Researcher: The surface our minibinder covers is a patch of helix, strand and loop on a C-type lectin domain-containing protein from Plectus sambesii.

The target sequence is MISYFTHFFVIYFVVSSTDAIETSLPNCCPSGWSMIPKGTKCLYFSSKQLSWFDAARYCKKFDAQLASVHSDRESETIKRLTPNELLNTGIWLGGVTTNPAYGAKQDWYWFDLTPFNYDNFGNDEPSNSKTSCTDRGLPDTSQSCLQIMNIRNFGMNWDDECCSEKRPFICEKRPSLYDCTGGK

The starting binder is DDDDDDFDEEFAEELKEEFRERIRAYLTKKFDKPPDKQSDELLERIMKLFPAFVKAANEAKKNGEIKSDQDLLDTLVDMFADIVESRDEDDD

Folding the sequences together gives this model.
């Protein structure tokens, strides 16, 4: 008990000062979820095709949120983990913009409230011509939601899309000890 | 004085202030303290996202999954509360 208690505090502070809290704790992901390297995130790739908002609500059912991405390393990991059947479609991430004027990179936010401090927009994206959502019969007035483009052709590049379009999506949650110990 | 059947703009303004008050009340209750600098910064981050969520939620209302403006507000508050809970006690 004393050793266990001291060990947890020391590991916690050391991890906080060097890197994420993750790898020194025996945390797990639920069945059907994939843990990324360093054990900081669990990812679930859903082949359901839902609007961005409905995808966010779907993730909420699992105590999760649409995924955020914060580095090239995370992008590469997501690319490797993406099931083959999802490589030819857009895939929702948890990003939204509050300023549809330009698709400017500065007005994007993650729904999970983590900083939008990394982007992987394609070179000439966020938009070129006016692809009006209403012209396509969608209720959206602008493209305000973030997707990964067709991975097979564009890698982990992002673009903006009409939030009411239906896409597969990625849920994210933290690993937890509860998911390791189904009885132990 | 308004055409509040149209969910788009004038209605979003009215919901925005109700949403702010609901989130502020939630944060005050969760942290069991009056608002402070950190909770005010968290509130402002949430409020920056509200306009985008109203646009996204219009679809759910038109699909009949959300039947009233109060249901929409409740749904949004619950979603942000879950985000706050998932970030609970990292440190700050």
């Amino acid at each position: 008990m004393i050793s266990y208690f001291t060990h947890f505090f020391v590991i916690y502070f050391v991890v906080s000062s060097t890197d994420a809290i993750e790898t020194s704790l025996p945390n797990c992901c639920p069945s059907g979820w994939s843990m990324i390297p360093k054990g900081t995130k669990c990812l679930y790739f859903s082949s359901k095709q839902l609007s961005w908002f409905d995808a966010a609500r779907y993730c909420k059912k699992f105590d999760a949120q649409l995924a955020s991405v914060h580095s090239d390393r995370e992008s590469e990991t997501i690319k490797r983990l993406t099931p083959n059947e999802l490589l030819n479609t857009g895939i929702w991430l948890g990003g939204v913009t509050t300023n549809p004027a330009y698709g400017a990179k500065q007005d994007w936010y993650w729904f999970d409230l983590t900083p939008f401090n990394y982007d992987n927009f394609g070179n000439d994206e966020p938009s070129n011509s006016k692809t009006s959502c209403t012209d396509r019969g969608l209720p959206d007035t602008s493209q305000s939601c973030l997707q990964i483009m067709n991975i097979r052709n564009f890698g982990m590049n992002w673009d903006d899309e009409c939030c009411s379009e239906k896409r597969p999506f990625i849920c994210e949650k933290r690993p937890s000890l509860y998911d390791c110990t189904g009885g132990k | 004085d308004d055409d509040d059947d149209d969910f788009d703009e004038e209605f979003a303004e009215e919901l925005k202030e109700e949403f702010r008050e609901r989130i502020r009340a939630y944060l005050t209750k969760k942290f069991d303290k009056p608002p402070d600098k950190q909770s005010d910064e968290l509130l402002e981050r949430i409020m920056k996202l509200f306009p985008a969520f109203v646009k996204a939620a219009n679809e759910a209302k038109k699909n009949g999954e959300i039947k009233s403006d109060q249901d929409l507000l409740d749904t949004l508050v619950d979603m942000f509360a879950d985000i706050v809970e998932s970030r609970d006690e990292d440190d700050d």

Modeller: The binder's second and third helices lie across the target's Trp52, Phe53, Tyr109, Phe111 and Leu113, with the target's Arg57, Lys60 and Arg174 offering positive charges nearby. Every structure and binding outcome here comes from computation, not experiment.

Researcher: How do Leu49Ile and Ala56Met, in the second helix, change binding?

Modeller: They boost predicted binding, and both carry forward. Ile49 keeps leucine's contact with the target's Tyr109 and adds Phe111. Ala56 meets only the target's Phe53, whereas Met56 also reaches Trp52 and Cys163. Fuller hydrophobic burial probably helps, though neither substitution can claim the credit alone.

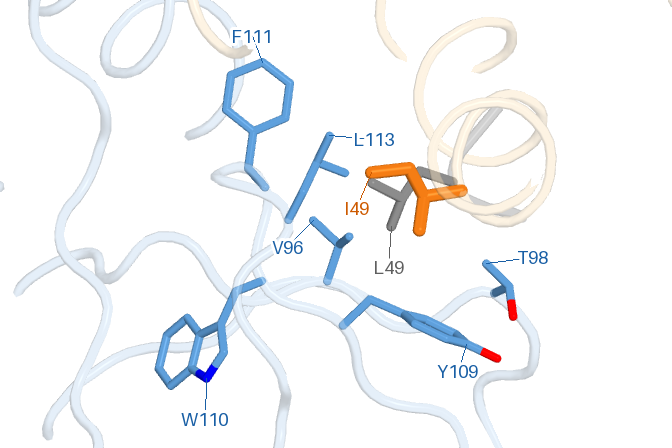
Leu49Ile near target Val96, Tyr109 and Phe111, with the old side chain gray, the new one orange and target residues blue. Throughout, dashed lines are the polar contacts of just the one model drawn; the text counts only contacts that most of the models share.

Researcher: I only have budget for variants that improve binding. Does Glu85Ala, in the third helix, qualify?

Modeller: It qualifies; predicted binding goes up, and it joins the running best. Neither side chain holds a lasting contact with the target, and contacts elsewhere are both gained and lost, so the cause is unclear.

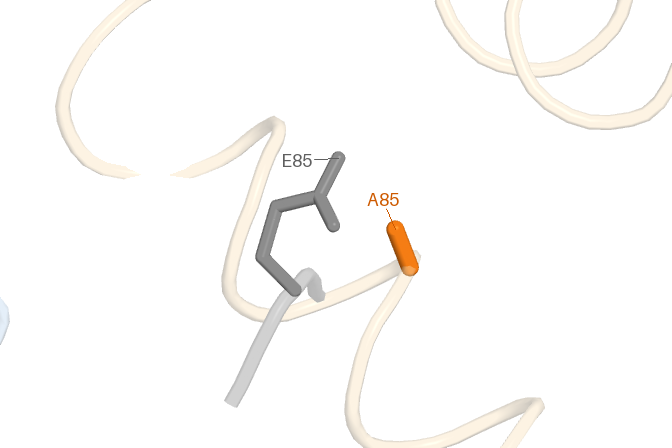
Glu85Ala, with the old binder laid onto the new pose and no target residue close enough to draw.

Researcher: Does Leu42Tyr with Ala52Asn, both in the second helix, outperform the running best?

Modeller: Yes, it is predicted to, and both are kept. Tyr42 rests against the target's Leu113, as leucine does. Ala52 has no stable partner in the running best, while asparagine's amide hydrogen-bonds to the backbone of the target's Thr97. Either substitution could be responsible.

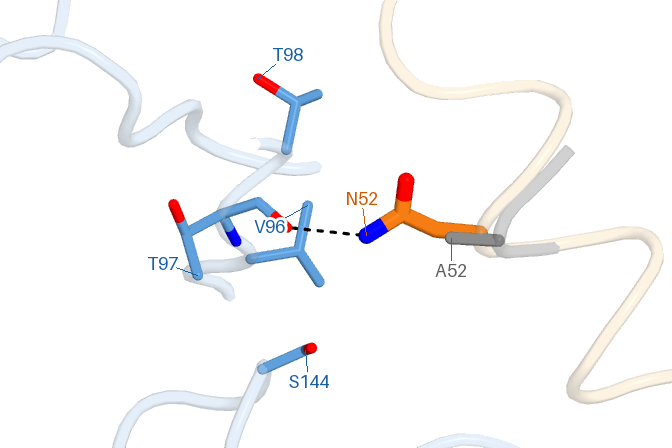
Ala52Asn beside target Val96, Thr97, Thr98 and Ser144.

Researcher: What do Asn52Val and Phe53Ile do to binding?

Modeller: They leave predicted binding about as it is, so neither is kept. Val52 trades the hydrogen bond for contact with the target's Thr98. Ile53 loses the target's Phe53 but still meets Trp52 and Phe111, suggesting that a branched hydrophobe can stand in for the ring.

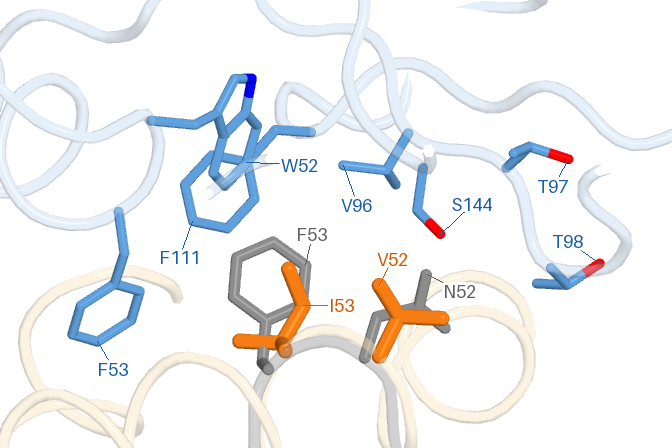
Phe53Ile and Asn52Val among target Trp52, Phe53, Thr97, Thr98 and Phe111.

Researcher: Is Asn52Val alone worth my budget?

Modeller: No; predicted binding is flat. Valine again touches the target's Thr98 instead of bonding to Thr97. That bond looks replaceable, perhaps because the new packing compensates.

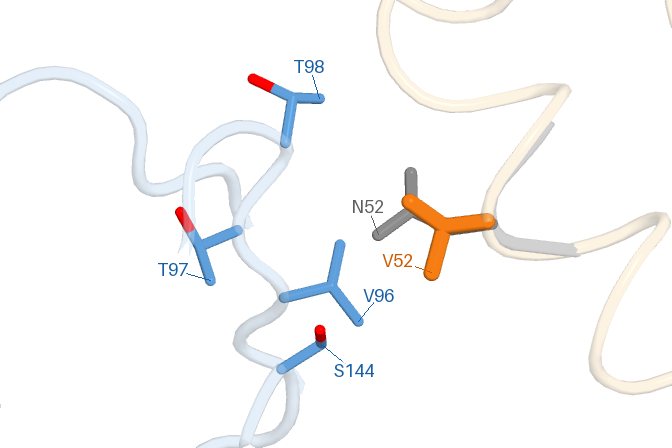
Asn52Val beside target Thr97 and Thr98.

Researcher: Does Asp82Val with Ile83Gly, in the third helix, beat the running best?

Modeller: No, it is predicted to underperform badly. Val82 touches the target's Lys60 but cannot form aspartate's salt bridge. Ile83 nestles among the target's Gln65, Phe111, Asp112 and Leu113, while glycine only grazes Gln65 and tends to destabilize helices. Both losses plausibly contribute.

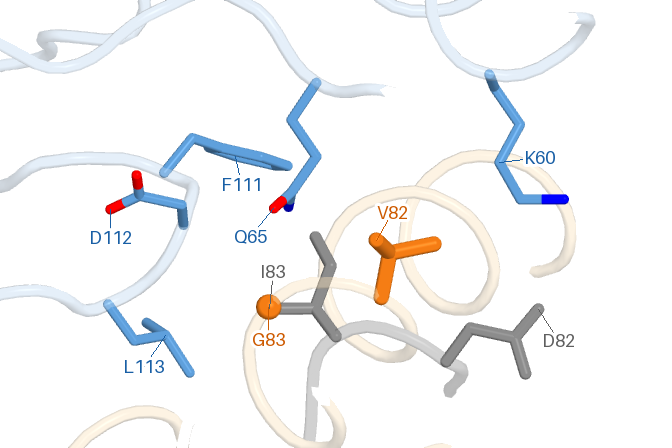
Ile83Gly and Asp82Val facing target Lys60, Gln65, Phe111, Asp112 and Leu113.

Researcher: How does Met79Leu, in the same helix, affect binding?

Modeller: Predicted binding stays much the same, so methionine remains. Leucine preserves its contacts with the target's Phe53, Arg57 and Phe111 and adds Lys60. A similarly sized hydrophobe apparently fills this space about as well.

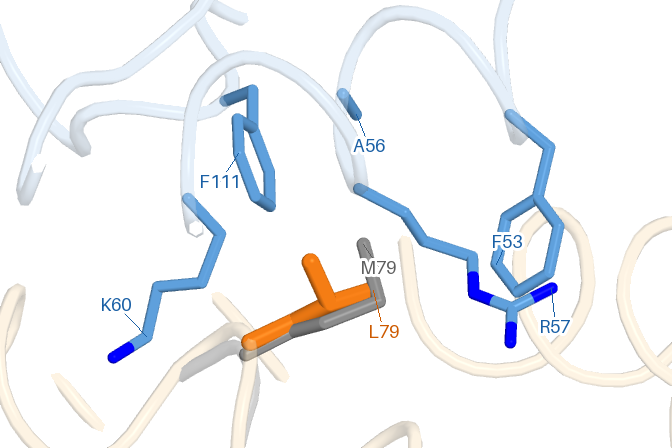
Met79Leu against target Phe53, Arg57, Lys60 and Phe111.

Researcher: Does Ile66Leu, in the loop between those helices, make the budget when paired with Asp82Val?

Modeller: It doesn't; predicted binding drops sharply. Leu66 retains the target's Phe53 and adds Arg57, but Val82 loses the salt bridge to Lys60 and finds no other partner. The binder's Asp78 pairs with that lysine instead, without rescuing the design. I suspect position 82, though this trial cannot separate the substitutions.

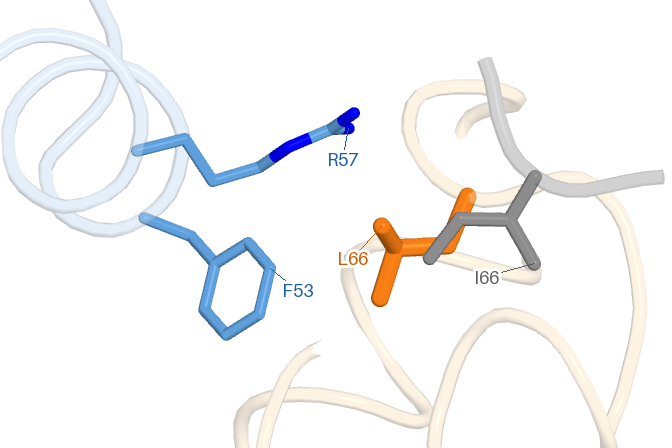
Ile66Leu beside target Phe53 and Arg57.

Researcher: Does Glu65Lys, also in the loop, outperform the running best?

Modeller: No, they are predicted to perform alike. Glutamate only brushes the target's Arg57, while lysine forms a salt bridge with Asp54. A charge pair on a loop may be too exposed to water to add much.

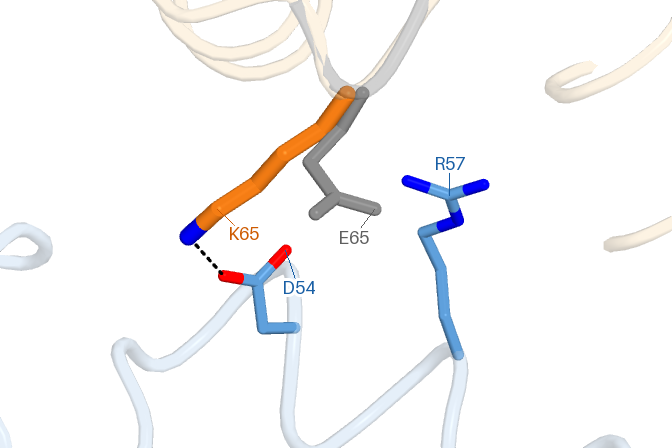
Glu65Lys near target Asp54 and Arg57.

Researcher: What happens with Arg45Lys, in the second helix, plus Asn52Val?

Modeller: Computed binding hardly moves. The binder's Arg45 hydrogen-bonds to the backbone of the target's Leu113, which the shorter lysine scarcely reaches. Val52 again exchanges the Thr97 bond for contact with Thr98. Neither backbone bond appears essential.

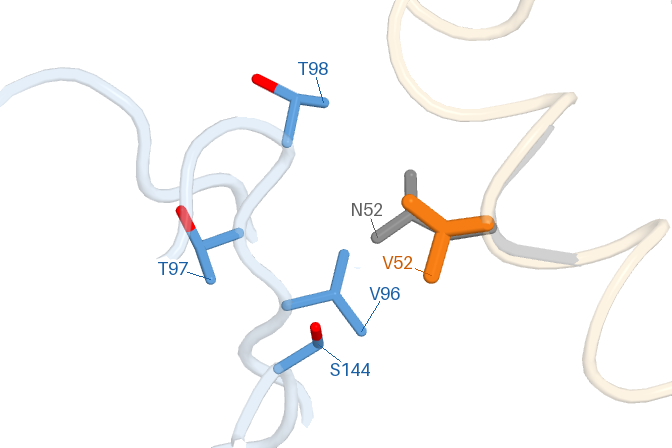
Asn52Val near target Val96, Thr97 and Thr98.

Researcher: Would Glu59Asp in the second helix, with Leu76Phe in the third, qualify for my budget?

Modeller: No; predicted binding falls steeply. Asp59 keeps glutamate's contact with the target's Pro139 but sits close to Asp140, where like charges repel. Phe76 meets the target's Phe53, as leucine does, while the binder's own Phe53 loses touch with that ring. Repulsion, crowding or both could explain the fall.

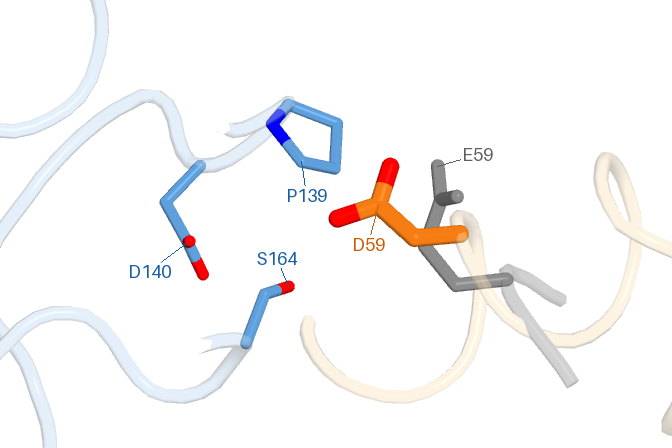
Glu59Asp near target Pro139, Asp140 and Ser164.

Researcher: Is Met79Ile with Asp82Asn stronger than the running best?

Modeller: No, it is predicted to be far weaker. Ile79 holds the target's Phe53 and Phe111 but loses Arg57. Asn82 has roughly aspartate's shape without its charge, so it touches Lys60 without a salt bridge. That again points toward the charge, although isoleucine's branching close to the backbone could also hurt.

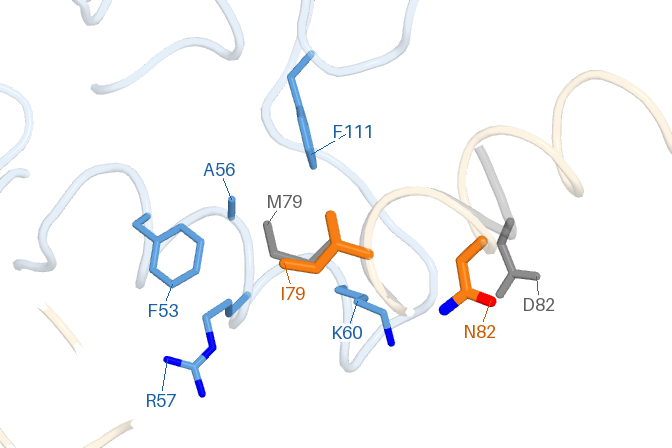
Met79Ile and Asp82Asn facing target Phe53, Arg57, Lys60 and Phe111.

Researcher: How do Ile49Leu and Met56Ala, which restore the starting residues, change binding?

Modeller: They erode predicted binding heavily. Leu49 keeps the target's Val96 and Tyr109 and adds Thr98, but Ala56 gives up Trp52 and Cys163. The binder's Phe53, Ala60 and Ile66 also lose contact with the target's Phe53. The contacts suggest that methionine's reach matters more, but the substitutions remain unseparated.

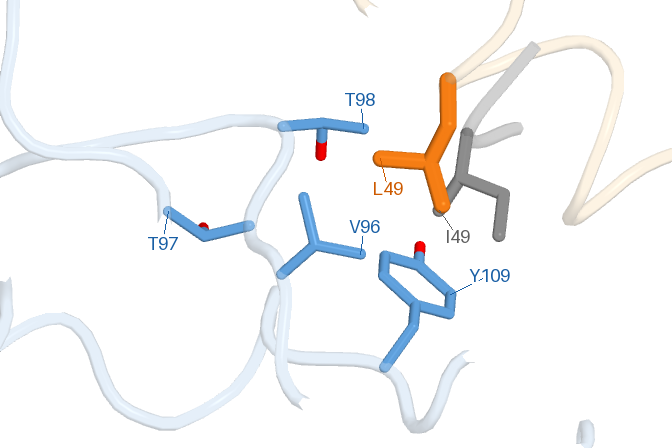
Ile49Leu beside target Val96, Thr98 and Tyr109.

Researcher: Should I spend on Arg45Lys with Ser86Asp, in the third helix?

Modeller: No; predicted binding is level. Lys45 again forfeits the hydrogen bond to the target's Leu113. Asp86, like serine, only skims the target's Arg174, so the added negative charge gains no salt bridge.

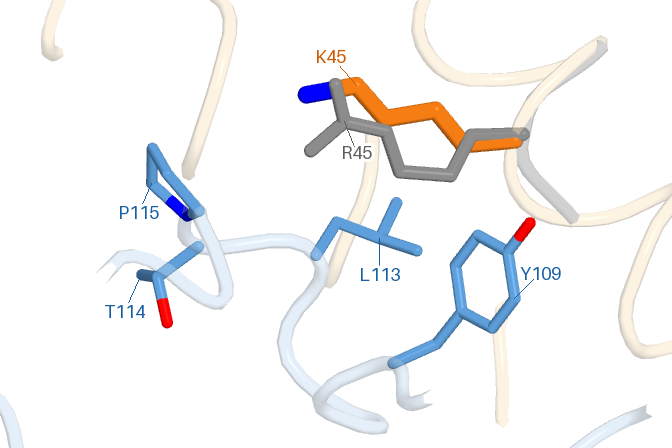
Arg45Lys near target Tyr109, Leu113, Thr114 and Pro115.

Researcher: Does Asn52Val with Ile66Leu outdo the running best?

Modeller: No, their predicted binding is similar. Val52 makes its usual trade of the target's Thr97 for Thr98. Leu66 lightly touches the target's Phe53 and Arg57, where isoleucine sits firmly against Phe53. Tolerance of leucine here makes Asp82Val the likelier culprit in their earlier pairing.

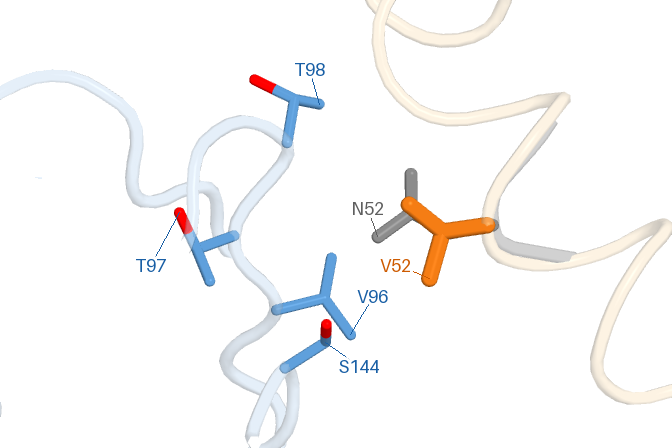
Asn52Val alongside target Thr97, Thr98 and Ser144.

Researcher: What is the effect of Glu65Lys and Ile66Leu together?

Modeller: They leave expected binding essentially unchanged. Lys65 swaps a faint contact with the target's Arg57 for the salt bridge to Asp54, while Leu66 loosens the contact with Phe53 and brushes Arg57. The loop seems to accept these changes without profiting from them.

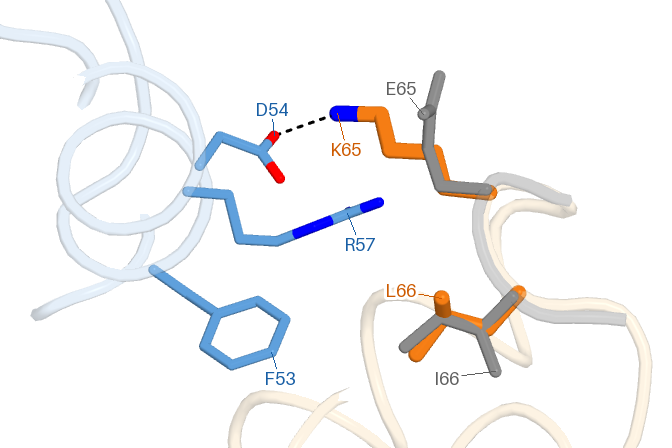
Glu65Lys and Ile66Leu near target Phe53, Asp54 and Arg57.

Researcher: Do Leu76Met and Asp90Tyr, both in the third helix, earn a place in the budget?

Modeller: They don't; predicted binding goes down. Met76 lets go of the target's Phe53. Tyr90 lies against the target's Arg174 but cannot form aspartate's salt bridge. A hydrophobic contact and a charge pair disappear together, so either may be to blame.

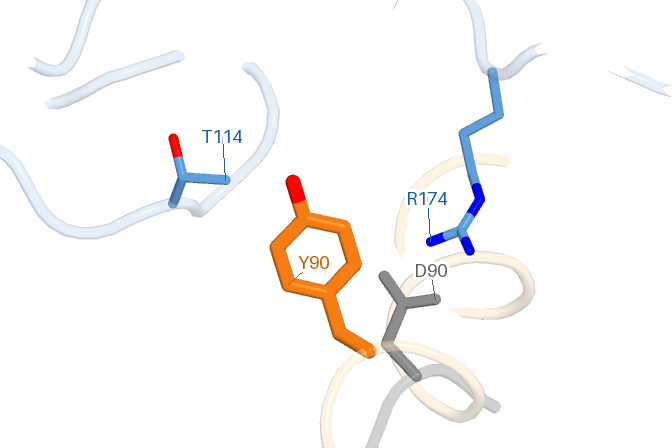
Asp90Tyr beside target Thr114 and Arg174.

Researcher: Which design is best overall?

Modeller: The one from the third trial, carrying Leu42Tyr, Leu49Ile, Ala52Asn, Ala56Met and Glu85Ala. It is predicted to bind far better than the start, and its modelled interface is confident.

Its sequence is DDDDDDFDEEFAEELKEEFRERIRAYLTKKFDKPPDKQSDEYLERIMKIFPNFVKMANEAKKNGEIKSDQDLLDTLVDMFADIVASRDEDDD

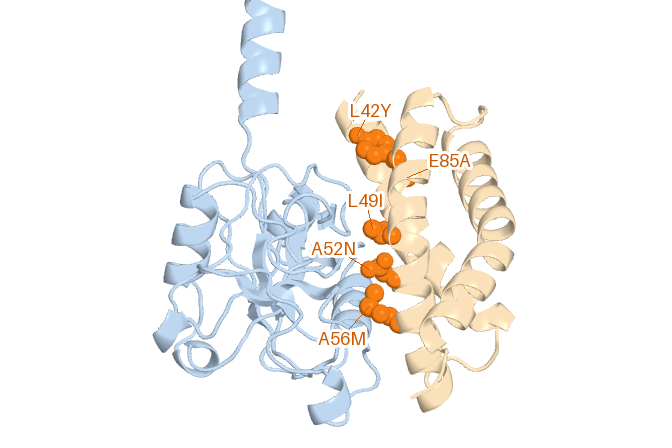
The whole final complex, with the target pale blue, the binder pale orange and side chains that differ from the start as orange spheres.

Researcher: What does this target want from a binder?

Modeller: The predictions favor broad hydrophobic coverage of the target's Trp52, Phe53 and Phe111. On the binder, that means a long side chain such as Met56, phenylalanine or isoleucine at 53, Leu76, methionine or leucine at 79, and the bulk of Ile83. The binder's Ile49 extends the coverage to the target's Val96 and Tyr109, while Tyr42 and Ile46 cover Leu113.

They also favor acidic side chains opposite the target's positive charges: Asp82 facing Lys60 and, less certainly, Asp90 facing Arg174. Every variant without Asp82 is predicted to be far weaker, though each carries another substitution. Alanine is preferred to glutamate at 85, for unclear reasons, while binder positions 45, 52, 65, 66 and 86 tolerate the alternatives tried.

With the caution that these come from paired substitutions, the predictions argue against shrinking binder positions 56 or 83, neutralizing 82 or 90, replacing Leu76 with phenylalanine or methionine, and bringing a negative charge close to the target's Asp140.